# Mutants of a minibinder against a Corynebacterium DUF5318 domain-containing protein

Target, the DUF5318 domain-containing protein: MFAYRYEISHEWARRQTLRDFHAGRLLLSDVCDADFLLRTASEFHGSPAERPCPICGGEMRDVKWVYGDALGRRANTARSEDEIDRLVAEVGPITVHFVEVCPECKWNYLCKAFTACPVG

Starting binder: GKRIRLIFYYYATKGPSEGKLKNIIFDVDLDKVTEEDLYKMLKKIYKTLREDMDPSSDNYYDAIYEANDALKRIQDYIKSQ

Folding the sequences together gives this model.
């Protein structure tokens, strides 16, 4: 069992990024820049997002990316809740990034970050 | 002309091919290939690897990242034309 702790929310920064885009201070290529790996990972390892793409209105996917020195070569990969549970049990606390991705237009944003901690 | 063959090798970790060296092959016409074609190729690689490999295997992610790197090099080449 694990719990998400120490939330860092980037929702305010996301709103500012969108304001900058709509004001013309950012180009479409600045915000719709998801690479092949992220787009594909969102489709195979992600889950349906609650909100539509803020750029194109399309359906988005949410992806959980894991980081931490103790993960070694498993760091910077997309993982399910079950996989995160197993990783935390094995190596202790790890960082998890919640990233939204539009596979259609390539919008992507790191919406929030947590530490996934063992419960006990 | 400007045609290449991409070959991606991997070891199957499950199914009837477990323990065998397998490959995925794409013949690419560099004059015609698009970024969307490259994305579709990566999706096919994902589908193939998930059939033959356990996603919890370290080698699964190594194969995915190797393919991504190769496809990004082709993307860079296309952009340079």
């Amino acid at each position: 069992m694990f719990a998400y702790r120490y939330e860092i929310s980037h929702e305010w920064a996301r709103r500012q990024t969108l304001r900058d885009f709509h004001a013309g201070r950012l180009l479409l290529s600045d915000v719709c820049d998801a690479d092949f790996l992220l787009r594909t990972a969102s489709e195979f390892h992600g889950s349906p997002a609650e909100r539509p793409c803020p750029i194109c209105g399309g359906e988005m996917r949410d992806v959980k990316w894991v980081y931490g020195d103790a993960l070694g070569r498993r760091a910077n990969t997309a993982r399910s809740e079950d996989e995160i549970d197993r990783l935390v049990a094995e190596v202790g606390p790890i960082t998890v990034h919640f990233v939204e991705v539009c596979p259609e237009c390539k919008w992507n944003y790191l919406c929030k970050a947590f530490t996934a901690c063992p419960v006990g | 002309g400007k045609r290449i063959r991409l070959i991606f090798y991997y070891y199957a970790t499950k199914g009837p091919s477990e323990g065998k060296l397998k490959n995925i092959i794409f013949d690419v016409d560099l004059d015609k290939v698009t970024e969307e074609d490259l994305y579709k190729m990566l999706k096919k690689i994902y589908k193939t690897l998930r059939e033959d490999m356990d996603p919890s295997s370290d080698n699964y992610y190594d194969a995915i990242y190797e393919a991504n790197d190769a496809l990004k090099r082709i993307q860079d080449y296309i952009k340079s034309q």

All structures and binding outcomes here were predicted computationally, not measured.

## Y61L

Predicted binding was greatly improved under Y61L. In the starting binder's second helix, Y61 had rested against target T77 and R79 and hydrogen-bonded to the A78 backbone. Leucine only grazed target H45, R79 and E83.

Elsewhere, binder E35 reached target F36, binder Y39 packed against target E43, and binder Y46 hydrogen-bonded to target H45, while binder D58 and Y65 lost contacts. The benefit may have come from this rearrangement more than from leucine's own contacts. The mutant became the template, the design on which further mutations were made.

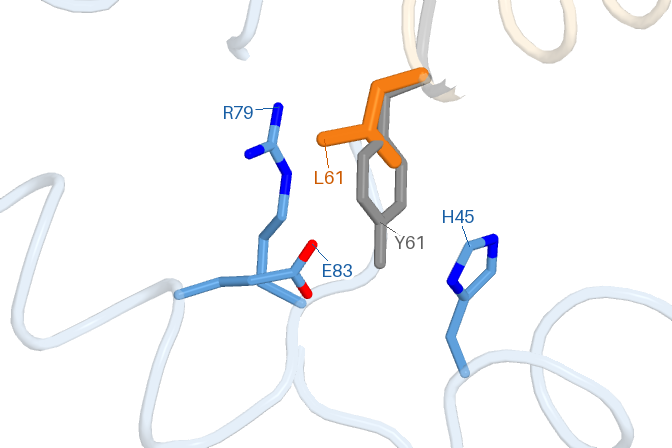
Y61L is shown by target H45, R79 and E83, with the old binder overlaid on the new pose, the old side chain gray, the new one orange and target residues blue. In every panel, a dashed line is a polar contact in that particular model; only those that persist from model to model count as bonds in the text.

## Q75D

For the Q75D mutant, predicted binding strength stayed about level. Glutamine and the shorter, charged aspartate both lay against target F36 from helix 2. The template was unchanged.

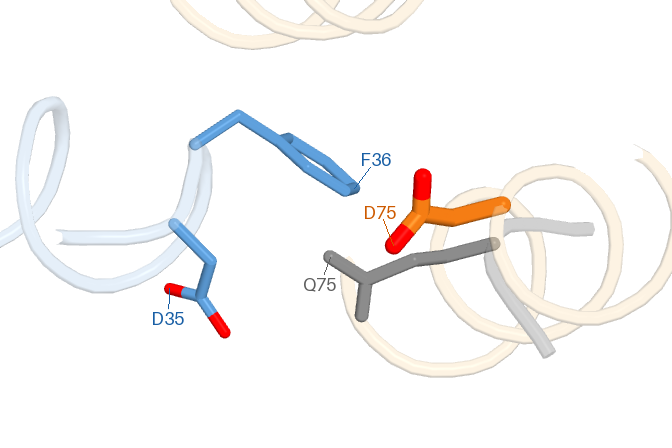
Q75D is shown with target D35 and F36.

## L38V

The L38V mutant was predicted to be a worse binder than the template, and was dropped. Both side chains touched target F36 from helix 1, but binder E35 lost its contact with that ring while binder K72 gained one. Shorter valine may have covered the ring less well, and a salt bridge from binder K43 to target E43 did not compensate.

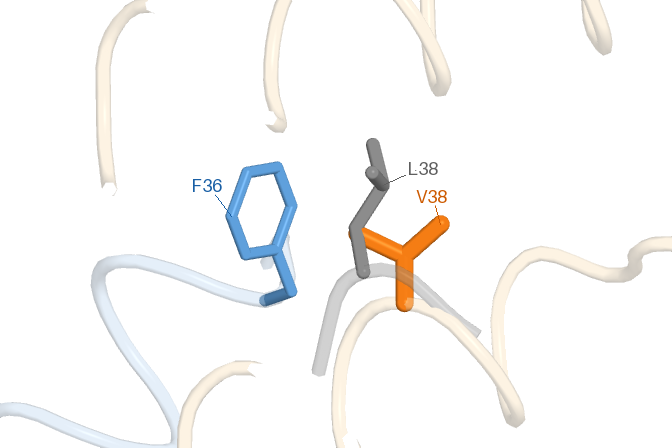
L38V appears beside target F36.

## Y39Q

Modelled binding was preserved under Y39Q. The helix 1 tyrosine had contacted target F36, R39, T40 and E43, hydrogen-bonding to the last. Glutamine kept F36 and bonded to R39 and T40 instead. The salt bridge to target R39 passed from binder E36 to E35, and binder K43 paired with target E43. One polar network apparently replaced another, and the template stood.

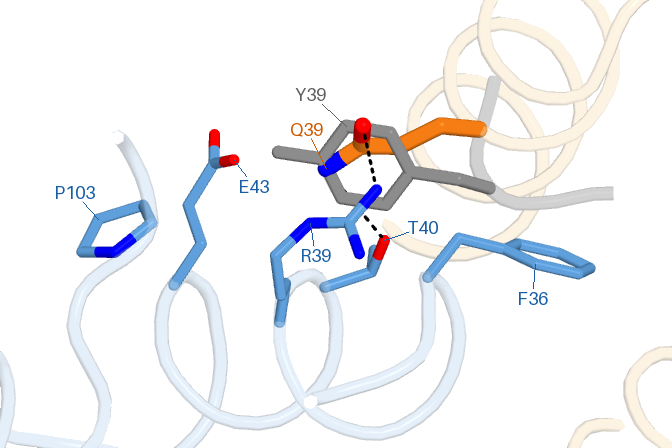
Y39Q is shown among target F36, R39, T40, E43 and P103.

## L38E+L42Y

For L38E+L42Y, computed binding strength fell sharply. In helix 1, position 38 still met target F36, and position 42 still met target F36, L37 and T40, but the binder shifted its pose. A charge and a bulkier ring plausibly suited this largely hydrophobic patch poorly, though their effects could not be separated. Neither was kept.

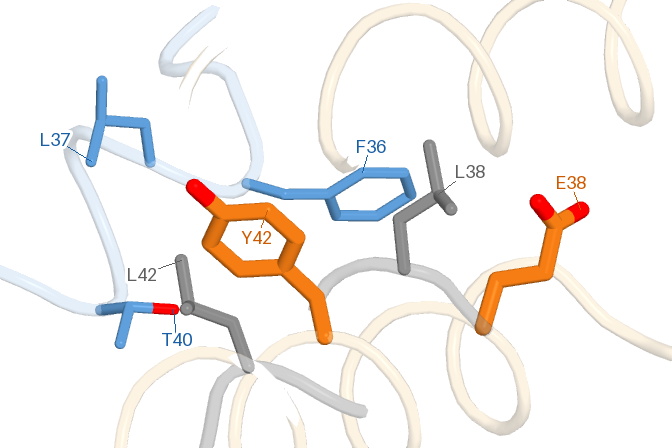
L38E+L42Y is shown with target F36, L37 and T40.

## L42H

L42H gave a worse predicted binder than the template. Histidine retained leucine's contacts with target F36, L37 and T40 and added a hydrogen bond to T40, while binder K72 lost target L37. The bond probably did not repay the cost of stripping water from a polar ring. Leucine stayed.

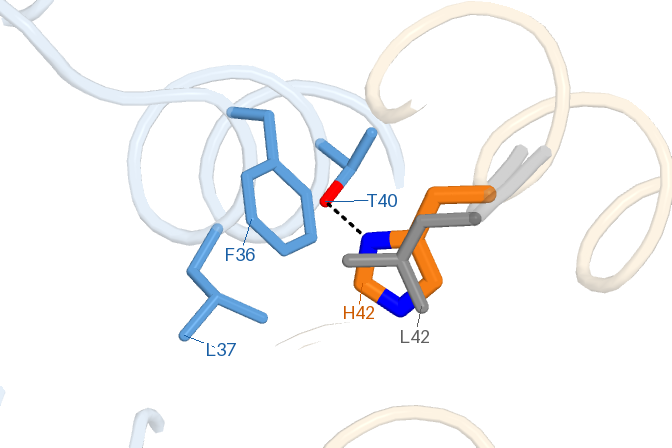
L42H appears against target F36, L37 and T40.

## L61H+D69Q

Predicted binding was improved under L61H+D69Q, both in helix 2. Where leucine had made only glancing contact, H61 leaned on target R79 and hydrogen-bonded to target E83. Binder S56 also reached that glutamate, and binder Y60 replaced Y46 as the hydrogen-bond partner of target H45.

Position 69 made no steady contact before or after. Histidine seemed well suited to its charged neighbours, but neither mutation could be credited alone. Both entered the template.

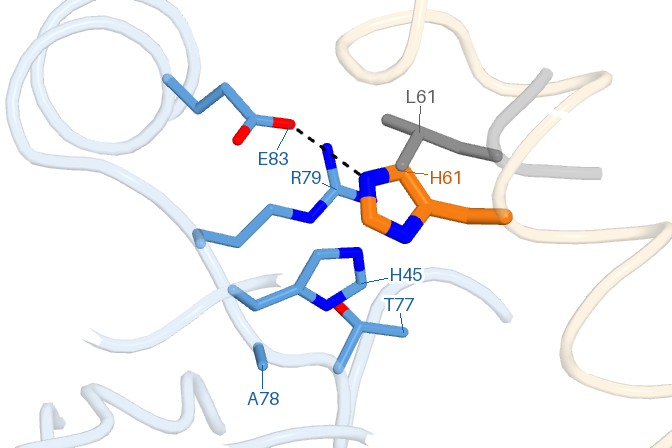
L61H is shown with target H45, T77, A78, R79 and E83.

## E35L

For the E35L mutant, expected binding strength shrank. The helix 1 glutamate had touched target F36 and hydrogen-bonded to its backbone. Leucine, whose side chain cannot form such a bond, held no lasting contact, which may explain the loss. E35 was retained.

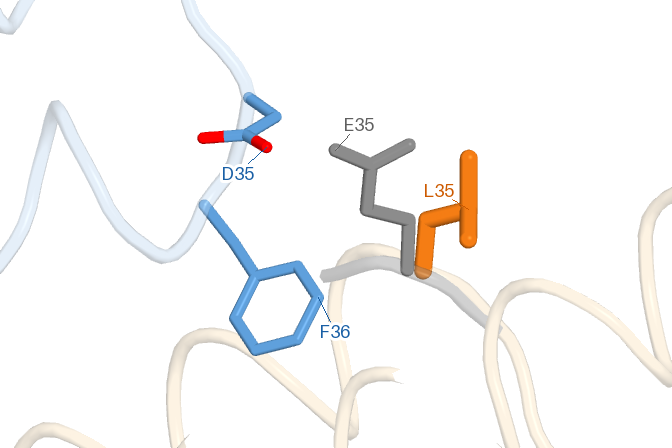
E35L appears near target D35 and F36.

## D58Y

The D58Y mutant was modelled as a weaker binder than the template, and was set aside. The helix 2 aspartate had lain against target R74, whereas tyrosine found no stable partner, although binder Y65 picked up target R73. A small acidic residue probably suited these arginines better.

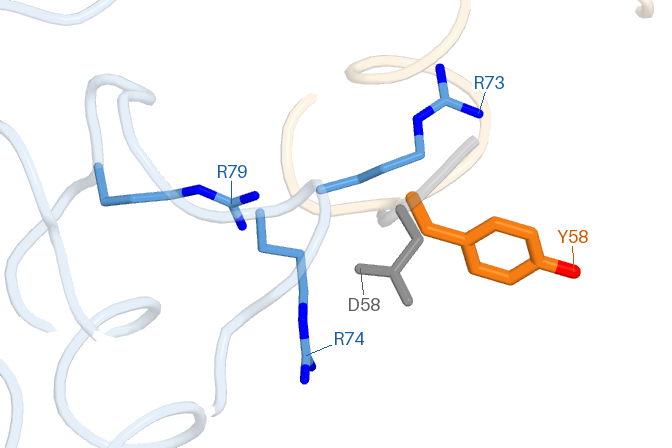
D58Y is shown with target R73, R74 and R79.

## D76R

Computed binding was preserved under D76R. Neither residue steadily engaged the target from this helix 2 position, which likely made the charge reversal tolerable. A salt bridge gained between binder K72 and target D35 brought no clear benefit, and the template kept D76.

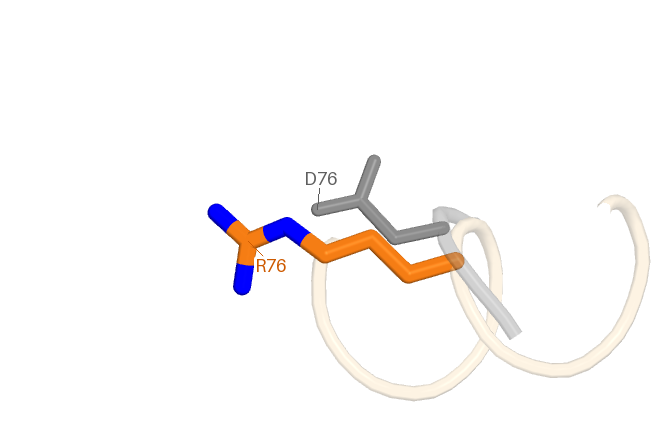
D76R is shown with no target residue near enough to draw.

## N68Y

For N68Y, predicted binding strength held steady. Asparagine in helix 2 had touched only target L37; tyrosine spread over target D35, F36 and L37 and hydrogen-bonded to D35. Binder E35 and Y39 both lost target F36, perhaps cancelling the gain. The mutation was not adopted.

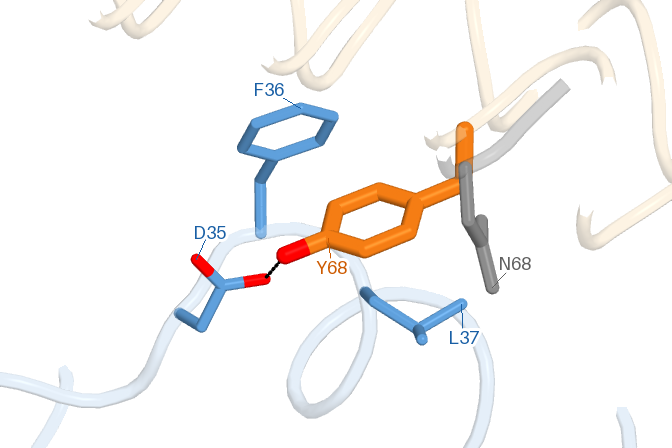
N68Y appears with target D35, F36 and L37.

## Y46F

The Y46F mutant was predicted to be about as good a binder as the template. The helix 1 ring kept target T40, F44 and H45 and added L37 and A41, suggesting that the hydroxyl was dispensable. The template retained tyrosine.

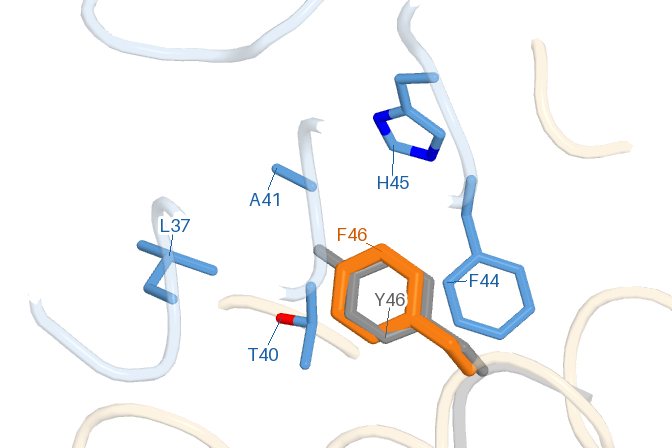
Y46F is shown among target L37, T40, A41, F44 and H45.

## N68I

Modelled binding was impaired under N68I, which was discarded. Isoleucine touched target L37 as asparagine had, and binder K43 and R50 even gained polar interactions, so the contacts did not explain the decline. Since larger tyrosine had been tolerated, branching near the backbone was a likelier cause than size.

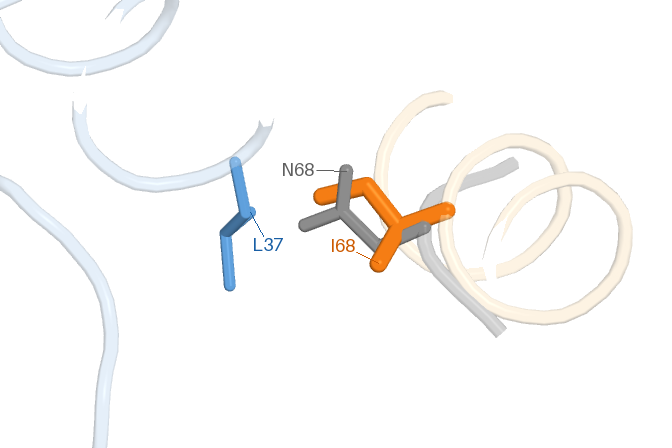
N68I appears beside target L37.

## K47E

For K47E, computed binding strength persisted. Lysine and glutamate each rested on target F44 from helix 1, suggesting that the sign of the charge mattered little. K47 remained in the template.

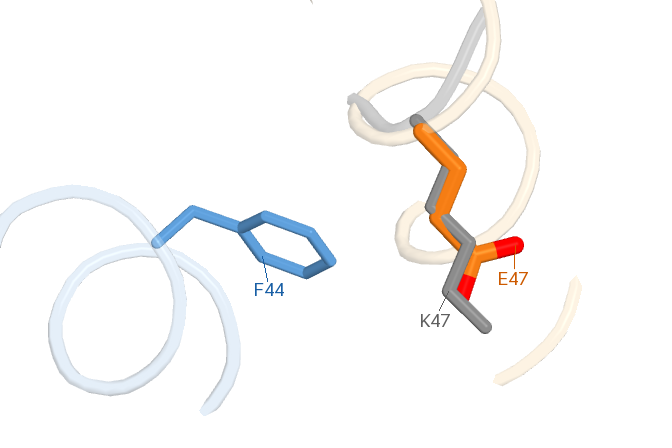
K47E is shown with target F44.

## H61Y

H61Y, restoring the starting residue, gave a predicted binder on a par with the template. Tyrosine kept histidine's contact with target R79 and hydrogen bond to E83, and added target H45, T77 and a bond to the A78 backbone. Binder D58 formed a salt bridge with target R74.

Replacing tyrosine had helped greatly before, so its effect seemed to depend on context: it now reached target E83, and the binder carried D69Q. H61 stayed.

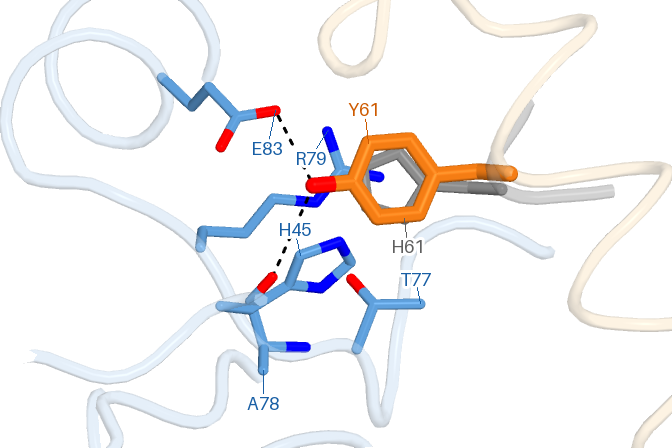
H61Y is shown with target H45, T77, A78, R79 and E83.

## K47V

Expected binding was maintained under K47V. Valine contacted target F44 just as lysine had, and, as with K47E, binder R50 gained a hydrogen bond to that residue's backbone. Position 47 apparently needed neither charge nor length. The template was left alone.

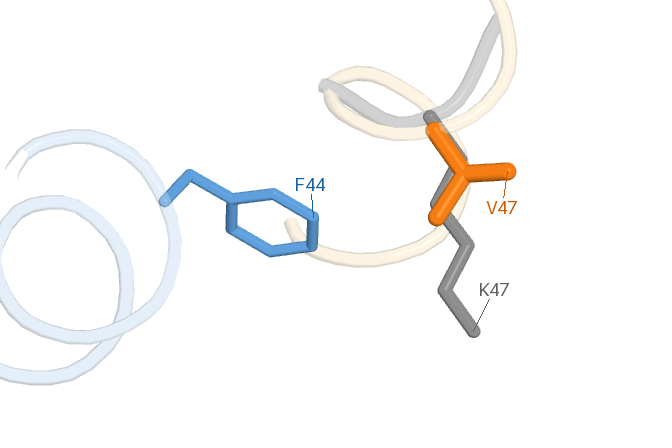
K47V appears beside target F44.

## Y46V

For Y46V, modelled binding strength changed little. Valine kept target T40 and F44 but no longer reached H45. Binder E35 and Y39 each lost a contact, while binder K43 and K72 each gained one. Even the ring thus seemed optional, though the template kept it.

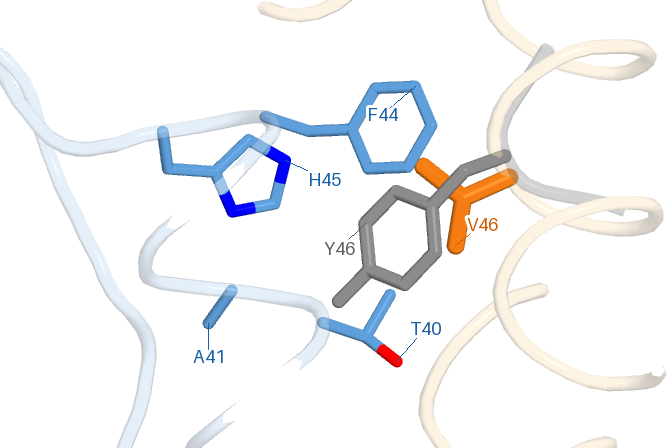
Y46V is shown with target T40, A41, F44 and H45.

## Q75D on the H61+Q69 template

This Q75D mutant was a better predicted binder than the template, and replaced it. Aspartate preserved glutamine's contact with target F36, and binder K72 regained target L37. That contact had been lost with L61H+D69Q, so its return might explain why a previously neutral mutation now helped.

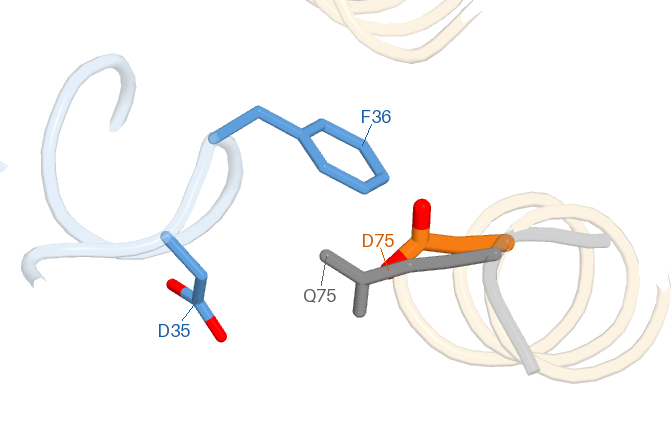
Q75D appears next to target D35 and F36.

## E35V

Predicted binding was severely impaired under E35V, which was not kept. Valine touched target F36 as glutamate had, leaving the size of the loss unexplained by contacts. Together with E35L, this suggested that an aliphatic side chain could not stand in for glutamate here.

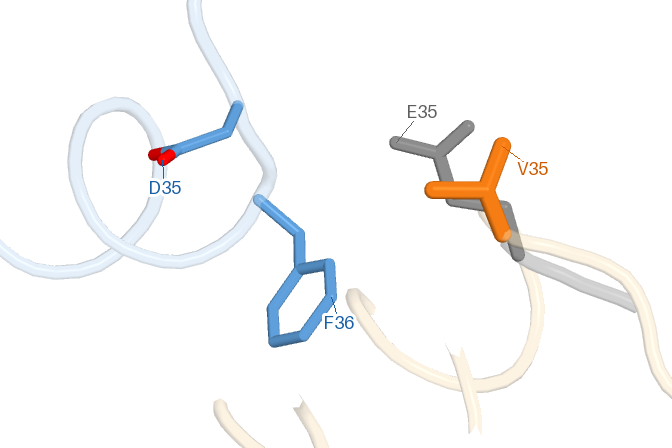
E35V is shown with target D35 and F36.

## Y61H+D69Q+Q75D and the target's preferences

The best design overall carried Y61H+D69Q+Q75D relative to the start. It was predicted to bind far better, with a confidently modelled interface.

Final binder: GKRIRLIFYYYATKGPSEGKLKNIIFDVDLDKVTEEDLYKMLKKIYKTLREDMDPSSDNYHDAIYEANQALKRIDDYIKSQ

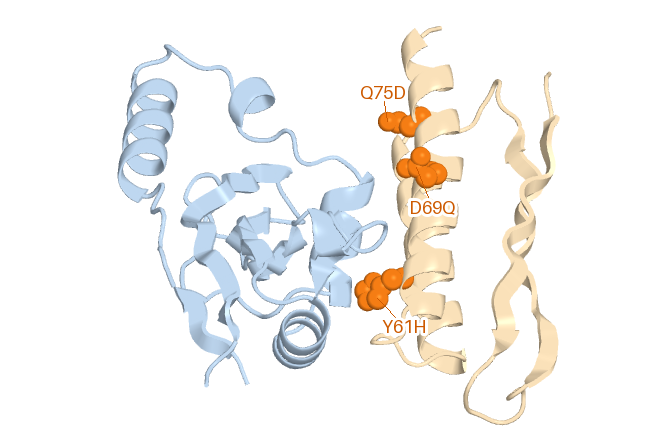
The final complex is shown with the target pale blue, the binder pale orange and side chains that differ from the start as orange spheres.

The predictions favored covering target F36, L37 and T40 from two helices, with leucines at binder positions 38 and 42, flanked by E35, Y39, N68, L71, K72 and D75. At the target's charged patch, they favored binder D58 beside target R74 and, alongside Q69, a hydrogen-bonding ring at 61, histidine or tyrosine, facing target R79 and E83.

Around target F44 they were more permissive, accepting tyrosine, phenylalanine or valine at binder position 46 and lysine, glutamate or valine at 47. Glutamine at 39 and tyrosine at 68 were also tolerated. They argued against giving the binder leucine or valine at 35, valine at 38, histidine at 42, the L38E+L42Y pair, tyrosine at 58 or isoleucine at 68.